Side-chain substitutions in an antibody Fv modelled against a Roadblock/LAMTOR2 protein

The target was a Roadblock/LAMTOR2 domain-containing protein from Fibrobacterota, possibly a single domain of it: MRDLLEKALNKGLGVSFTTEGGFAVIRITKGTEVVASCSLGSADFRTSVEDSLQSLLLDLERKGL

The starting Fv, numbered sequentially along its heavy (H:) and light (L:) chains, was: VH: QVQLKESGPGLVAPSQSLSITCTVSGFLLTLDGISWIRQPPGKGLEWLGVIYQFGDTDYNSAFLSRLSISKDNSKSQVFLKMNSLQTDDTAIYYCVRTRSPSQKVWGAGTTVTVSS VL: DVLMTQTPLSLPVSLGDQASISCRSSQSLLNIFGYDSLEWYLQKPGQSPQLLIYKASRRFSGVPDRFSGSGSGTDFTLKINRVEAEDLGLYYCFQNLHTPATFGGGTKLEIK

Backbone model:
């Protein structure tokens, strides 16, 4: 987790975690613009948040962001 | 609670177009991407493409000229359109919530047969 | 496109045997986070594929420890230490590091 957040910050990306309508939501931002997101069930948050963040960052890498 | 259900035409004539609808529940298309995968009879799985949460897409290069993926976020629907069908396009077509490997959810699939 | 080559195409076994399935990719699957983006799936008849292994060697939750994945870069192996009847079916390797995502051709694990 720490290494993932450090890599995101070094690329000038923000990471936010919110709760929306019963979903945990991860958002990746560049400046004020949201550039990636996913939702998690509350049961998945503790076990899958790192894998989900890695997946989002890989998606952005593939897109050149 | 997360569910994906494919609905397609069943039987389609060669040279016609295929349209399949994936209806989702338990998550929002504004937050998660959807990919399409097919499995021809007696053959392996074939990745077709993905639509991401903001509507951007990636396609398998073999299908790029005849495949399009679109969605309607408010209806919780993702659409697969494939033109110029041939008999080797006969397959089970799946929609899959695209996420980390451990968080994927597959639809049950819909069978499409391309035959005269 | 990344070509995923599985061998063998068919693997007949007796229950209790060790089984080994190879997957080779035409490009490295090592990503910028230092792990291989390689997954293994089992598809039983009439079912959607089920995840067994991800990150080349990490067992998915609930997968028995008789399943193991190994390898790195372009050469990967799935092993089943003692095959049980519930293990029979089609096995696929899969990559999504390089667009388009691609599956291996599959390996049918079946009784002799």
């Amino acid at each position: 987790m720490r290494d993932l957040l450090e890599k995101a910050l070094n690329k000038g990306l923000g990471v936010s975690f919110t709760t929306e309508g019963g979903f945990a939501v991860i958002r990746i931002t560049k400046g004020t613009e949201v550039v990636a997101s996913c939702s998690l069930g509350s049961a998945d948050f503790r076990t899958s948040v790192e894998d989900s963040l890695q997946s989002l960052l890989l998606d952005l890498e593939r897109k050149g962001l | 609670q997360v569910q994906l259900k494919e609905s397609g035409p069943g039987l389609v004539a060669p040279s016609q177009s295929l349209s399949i609808t994936c209806t989702v529940s338990g998550f929002l298309l504004t937050l998660d991407g959807i990919s399409w995968i097919r499995q021809p009879p007696g053959k392996g799985l074939e990745w077709l493409g993905v639509i991401y949460q903001f509507g951007d897409t990636d396609y398998n290069s073999a299908f790029l000229s005849r495949l399009s993926i679109s969605k309607d976020n408010s209806k919780s629907q993702v659409f697969l359109k494939m033109n110029s069908l041939q008999t080797d396009d006969t397959a089970i077509y799946y929609c899959v919530r695209t996420r980390s490997p451990s968080q994927k959810v597959w639809g049950a699939g819909t069978t499409v047969t391309v035959s005269s | 496109d990344v070509l995923m080559t599985q061998t063998p195409l068919s693997l007949p076994v007796s229950l209790g045997d060790q089984a080994s399935i190879s997957c080779r990719s035409s490009q490295s699957l090592l990503n910028i986070f230092g792990y291989d983006s390689l997954e293994w799936y089992l598809q039983k008849p009439g079912q959607s594929p089920q995840l067994l292994i991800y990150k080349a060697s990490r067992r998915f939750s609930g997968v028995p420890d008789r399943f193991s994945g190994s390898g790195s870069g372009t050469d990967f192996t799935l092993k089943i230490n003692r095959v049980e009847a519930e293990d029979l079916g089609l096995y696929y390797c899969f990559q999504n590091l390089h667009t388009p995502a691609t599956f291996g051709g599959g390996t049918k694990l079946e009784i002799k």

All structures were computed, and every statement about binding is a prediction drawn from a modelled interface, not a measurement.

The first step substituted L:asparagine 31 to phenylalanine and L:leucine 97 to glutamate. The predicted effect was strongly negative, and the starting design was retained. L:Asn31 had rested against Leu58 of the target (whose residues carry no prefix), while L:Leu97 grazed Leu58 and Arg62. The variant could not be placed reliably, so the cause remained unclear.

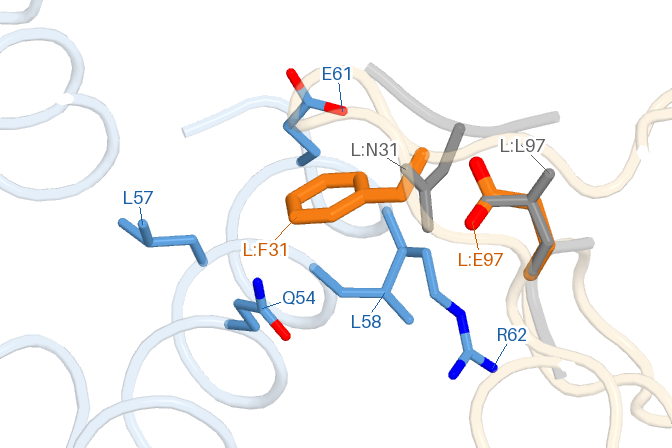
L:Asn31 to Phe and L:Leu97 to Glu near Leu58 and Arg62, with old side chains gray, new ones orange and target residues blue. Dashes in these pictures mark polar contacts in a single prediction; the description keeps to bonds found in a majority of the models.

Substituting H:leucine 31 to asparagine and H:threonine 57 to tryptophan weakened the modelled interaction. H:Asn31 still lay against Val25 and Ser39 and formed hydrogen bonds to Glu20 and Ser37, while H:57 made no lasting contact in either form. Shielding a polar amide from water beside Val25 may have cost more than those bonds returned.

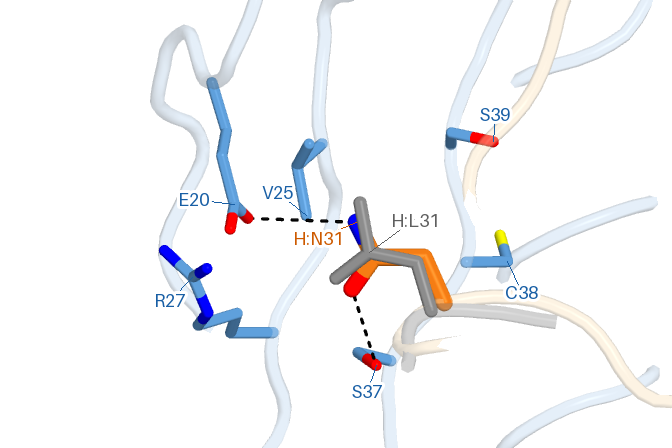
H:Leu31 to Asn, with Glu20, Val25, Ser37 and Ser39.

The next step, H:tyrosine 52 to asparagine with L:lysine 55 to tyrosine, had a negative predicted effect. H:Tyr52 had leaned on Lys63, and L:Lys55 had formed a salt bridge with Asp51 and a hydrogen bond to Gln54. Losing the ring or the charge could have mattered, but the new binding mode was too uncertain to interpret.

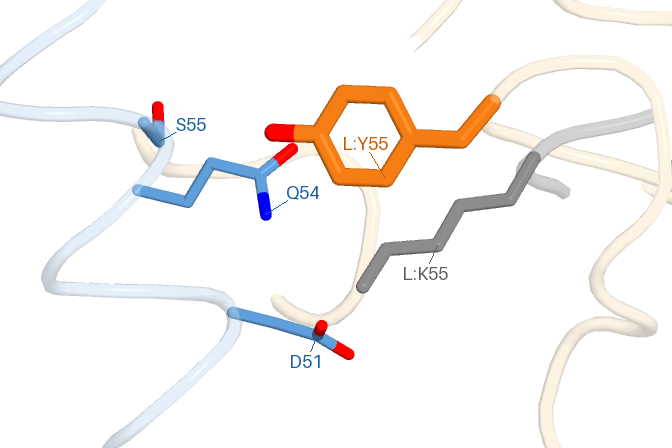
L:Lys55 to Tyr, with Asp51 and Gln54.

With H:arginine 99 to lysine and L:phenylalanine 33 to tryptophan, the modelled interaction became stronger, giving a new best design so far. H:Lys99 kept the hydrogen bond to the Ser39 backbone and added one to its side chain. L:Trp33 retained the packing against Leu4, Lys7 and Leu57, exchanged Leu58 for Ala8 and Lys11, and donated a hydrogen bond to the Leu57 backbone. The broader indole plausibly suited this helical surface, although either substitution could have produced the gain.

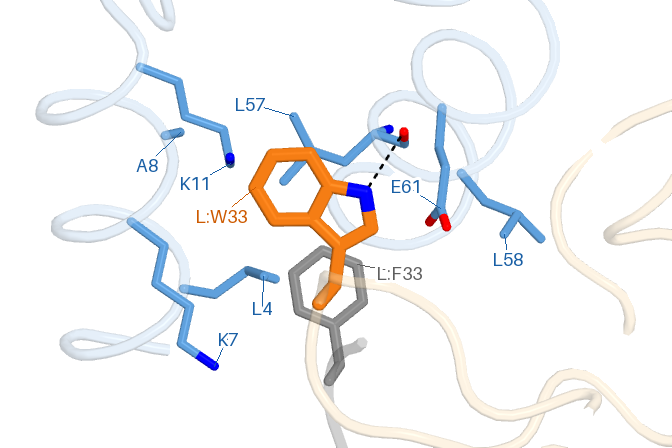
L:Phe33 to Trp, with Leu4, Lys7, Ala8, Lys11 and Leu57.

H:leucine 31 to phenylalanine and H:aspartate 32 to asparagine followed. The predicted effect was positive, and both were carried forward. H:Phe31 covered Val25 and the strand from Ser37 to Ser39, giving up the leucine's contact with Phe23. H:Asn32 lost the aspartate's hydrogen bond to Ser39. Better strand coverage, or removal of a charge from the interface, may have outweighed that loss.

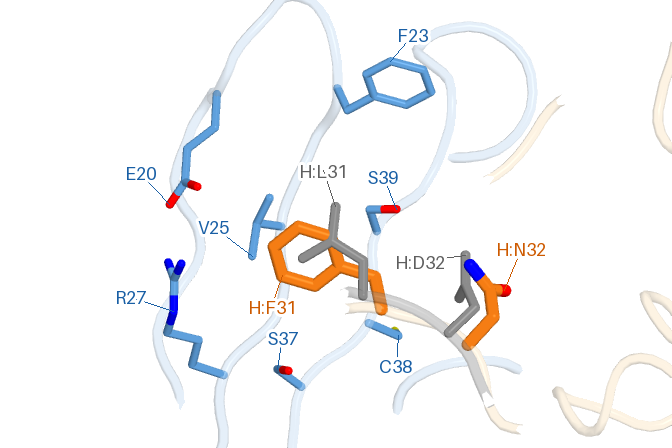
H:Leu31 to Phe and H:Asp32 to Asn, with Val25 and Ser37 to Ser39.

Substituting H:phenylalanine 31 to valine and H:glutamine 53 to glutamate strengthened the modelled interaction, and this became the best design so far. H:Val31 still touched Val25, Cys38 and Ser39, and its backbone paired with that of Ser39. H:Leu28 settled against Glu20 and Phe23, and H:Thr30 bonded to Glu20, suggesting that the smaller residue let the loop seat better. H:Glu53 kept the hydrogen bond to the Ser37 backbone and packed on that residue, despite lying near the like-charged Asp59.

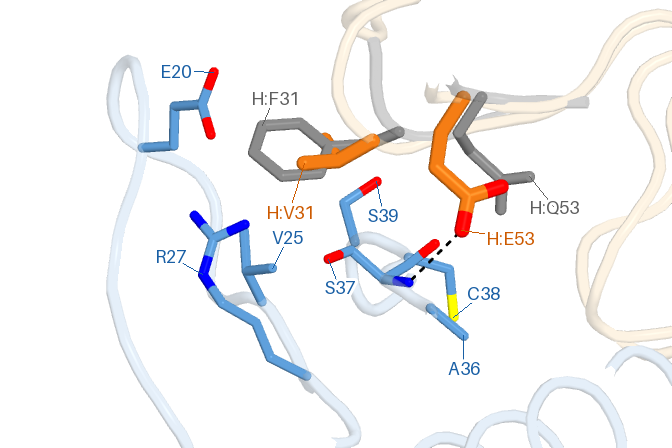
H:Phe31 to Val and H:Gln53 to Glu, with Val25 and Ala36 to Ser39.

For H:asparagine 32 to glutamine with H:tyrosine 52 to serine, the predicted effect was negative. H:Asn32, which by now bonded to Ser39, gave way to a longer amide reaching Cys38 and the Ser39 backbone. H:Tyr52 had packed against Asp59 and Lys63 and hydrogen-bonded to Arg62. Serine kept none of this, probably being too short to reach the helix.

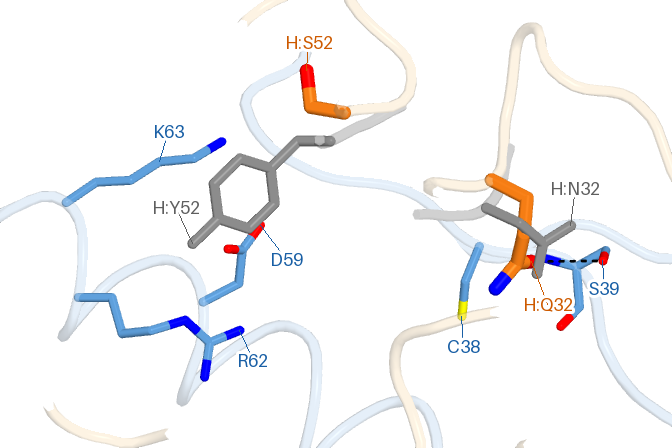
H:Asn32 to Gln and H:Tyr52 to Ser, with Ser39, Asp59, Arg62 and Lys63.

L:serine 37 to tryptophan and L:threonine 99 to leucine left the modelled interaction essentially unchanged and were not kept. Both original residues had only brushed the target. L:Trp37 now packed against Gln54, Ser55 and Leu58, and L:Leu99 against Arg62. However, H:Ser100 and L:Trp33 lost hydrogen bonds to Ser55 and Leu57, respectively, perhaps cancelling the benefit.

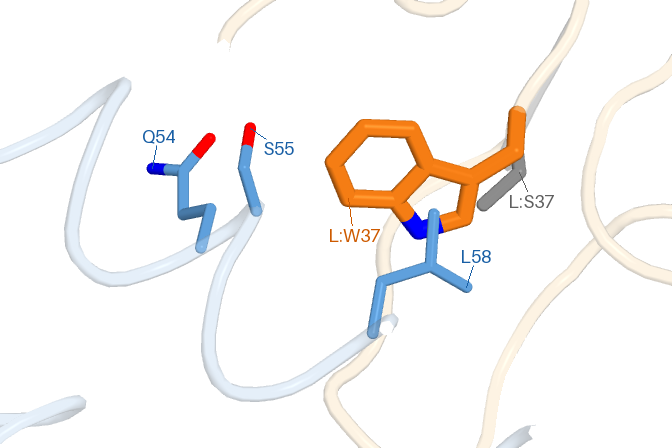
L:Ser37 to Trp, with Gln54, Ser55 and Leu58.

When H:glutamine 103 to aspartate accompanied L:threonine 99 to leucine, the modelled interaction grew weaker. L:Leu99 again met Arg62. H:Gln103 had packed on Leu40 and Gly41 and bonded to Ser52 and the backbones of Ser39 and Gly41, whereas aspartate only touched Gly41 and bonded to Ser42. Being shorter and unable to donate hydrogen bonds, it was the likelier cause.

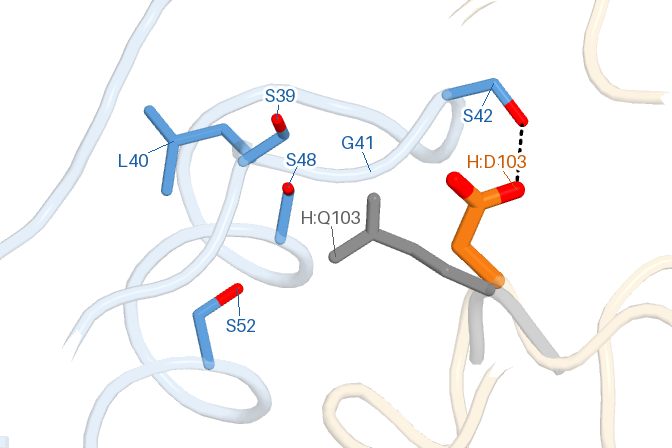
H:Gln103 to Asp, with Ser39 to Ser42 and Ser52.

H:tyrosine 52 to aspartate, combined with H:glutamate 53 to tyrosine, had a large negative predicted effect. H:Asp52 gave up the ring's contacts for a salt bridge with Lys63, while H:Asp56 lost its own bridge to that lysine. H:Tyr53 kept the Ser37 backbone bond and added packing on Ala36. The new charge thus seemed merely to displace an existing pairing.

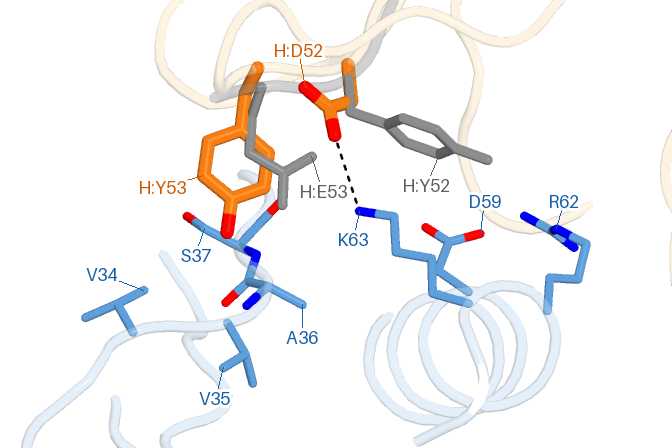
H:Tyr52 to Asp and H:Glu53 to Tyr, with Ala36, Ser37 and Lys63.

After H:tyrosine 52 to valine and L:tyrosine 35 to arginine, the modelled interaction was much weaker. H:Val52 made no persistent contact, suggesting that hydrophobicity without reach was insufficient. L:Arg35 still lay against Gln54 but lacked the tyrosine's hydrogen bond to its backbone.

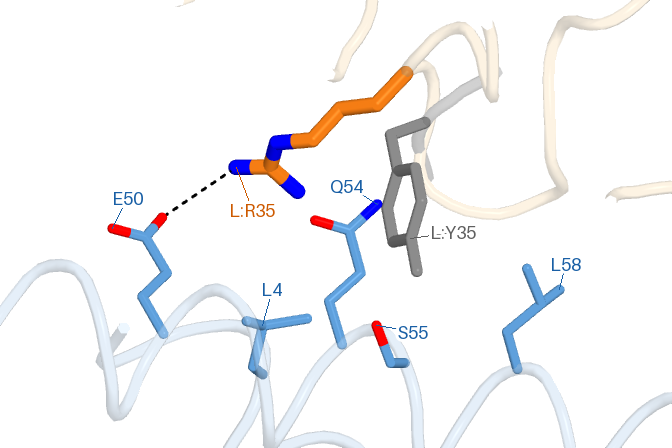
L:Tyr35 to Arg, with Gln54, Ser55 and Leu58.

The predicted effect of H:serine 100 to alanine with L:leucine 97 to isoleucine was negative. H:Ala100 preserved the Asp51 contact and the backbone bond to Ser55 but no longer touched Ser52. L:Ile97 added Leu58 to the existing Glu61 contact. These modest differences did not readily explain the outcome.

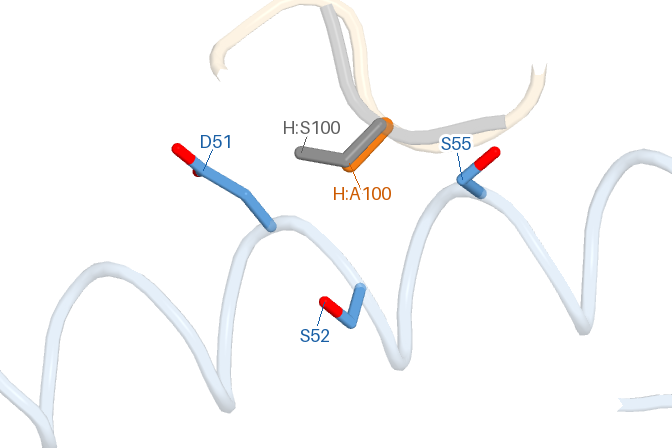
H:Ser100 to Ala, with Asp51, Ser52 and Ser55.

Substituting H:leucine 28 to histidine and H:serine 102 to asparagine weakened the modelled interaction. The more polar H:His28 lost the leucine's packing on Glu20 and Phe23. H:Asn102 bonded to Ser48 in place of Asp51, exchanging a charged partner for a neutral one. Either difference could have been costly.

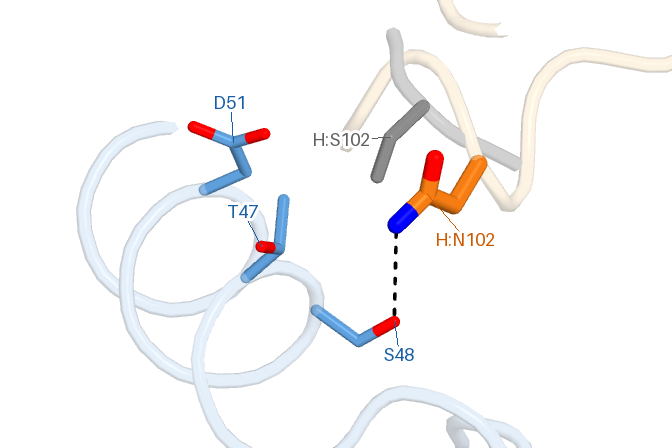
H:Ser102 to Asn, with Ser48 and Asp51.

H:serine 100 to glutamate and L:tryptophan 33 to isoleucine had a roughly neutral predicted effect and were not adopted. H:Glu100 packed on and bonded to Ser55 but sat near the like-charged Asp51. L:Ile33 abandoned Leu4, Lys7, Ala8, Lys11 and the Leu57 backbone bond, resting instead on Gln54, Leu57 and Leu58. Tryptophan therefore appeared dispensable in this combination.

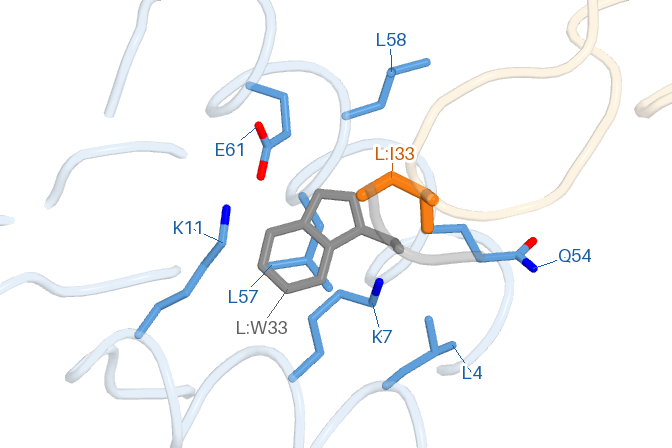
L:Trp33 to Ile, with Leu4, Lys7, Gln54, Leu57 and Leu58.

Two starting residues returned with H:glutamate 53 to glutamine and L:tryptophan 33 to phenylalanine. The modelled interaction became far weaker. H:Gln53 still bonded to Ser37, while L:Phe33 lost Ala8, Lys11 and the Leu57 backbone bond but gained Gln54 and Leu58. Since isoleucine had shed the same contacts without a net penalty, these losses alone did not explain the decline.

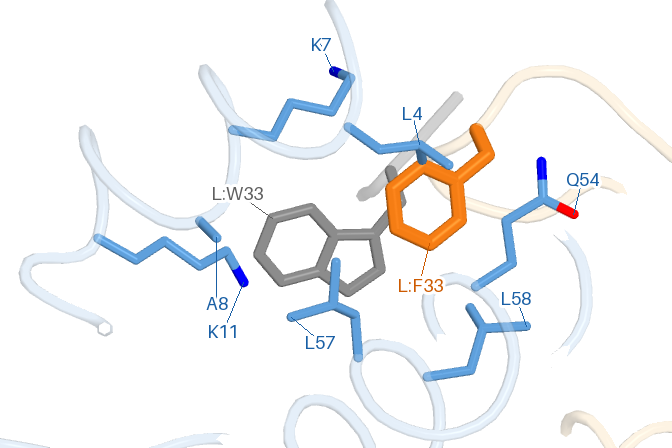
L:Trp33 to Phe, with Ala8, Lys11, Leu57 and Leu58.

For L:isoleucine 32 to arginine with L:threonine 99 to glutamine, the predicted effect was negative. L:Arg32 formed a salt bridge with Glu61, but lost the isoleucine's backbone bond to it and approached Lys11, where repulsion may have offset the gain. L:Gln99 did not retain the threonine's slight contact with Arg62.

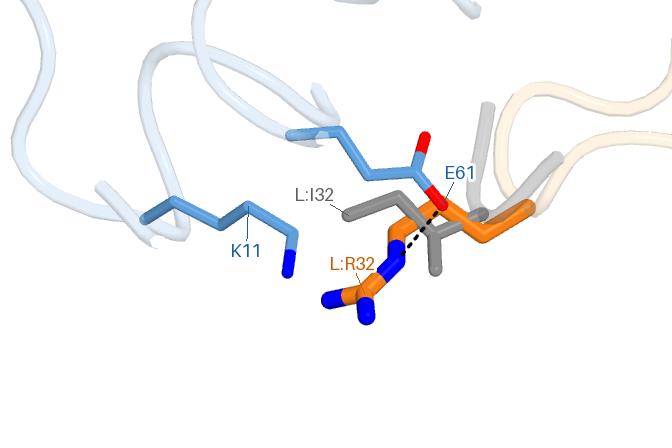
L:Ile32 to Arg, with Lys11 and Glu61.

The best design overall came from the sixth step and carried H:Val31, H:Asn32, H:Glu53, H:Lys99 and L:Trp33. Its interface was modelled confidently, and its predicted interaction was far stronger than that of the starting design.

Its sequence was: VH: QVQLKESGPGLVAPSQSLSITCTVSGFLLTVNGISWIRQPPGKGLEWLGVIYEFGDTDYNSAFLSRLSISKDNSKSQVFLKMNSLQTDDTAIYYCVRTKSPSQKVWGAGTTVTVSS VL: DVLMTQTPLSLPVSLGDQASISCRSSQSLLNIWGYDSLEWYLQKPGQSPQLLIYKASRRFSGVPDRFSGSGSGTDFTLKINRVEAEDLGLYYCFQNLHTPATFGGGTKLEIK

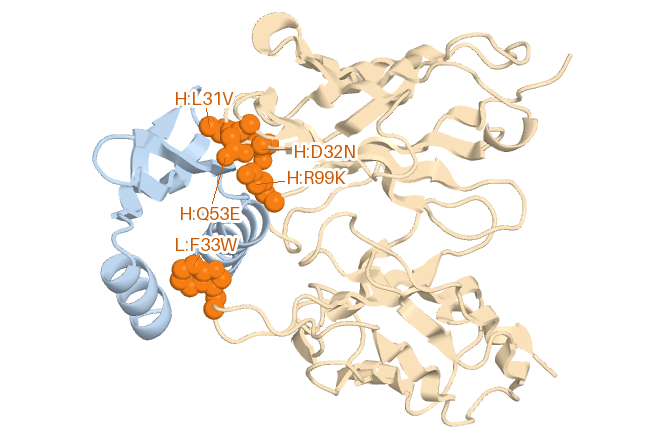
The final complex, with the target pale blue, the binder pale orange and substituted side chains as orange spheres.

The predictions favored a binder that gripped both the target's strand from Val34 to Ser39 and its helix from Asp51 to Lys63, although paired substitutions left individual contributions uncertain. On the strand side, they favored nonpolar residues at H:28 and H:31, with H:Asn32 and H:Glu53 bonding to the serines and H:Phe54 covering Val34 to Ala36. Along the helix, H:Tyr52 reached Asp59, Arg62 and Lys63, H:Lys99 paired with Asp59, and L:Tyr35 and L:Lys55 held Gln54. Asp51 was met by H:Ser102, L:Tyr54 and L:Arg58. The long neutral amide of H:Gln103 bridged to the Gly41 loop, and L:Trp33 spanned the two helices.

The predictions argued against shortening H:Tyr52, since every variant that did so fared worse, and against aspartate at H:103, arginine near Lys11, or restoring H:Gln53 and L:Phe33 together. Extra bulk or a new salt bridge brought no predicted gain when existing contacts were lost in exchange.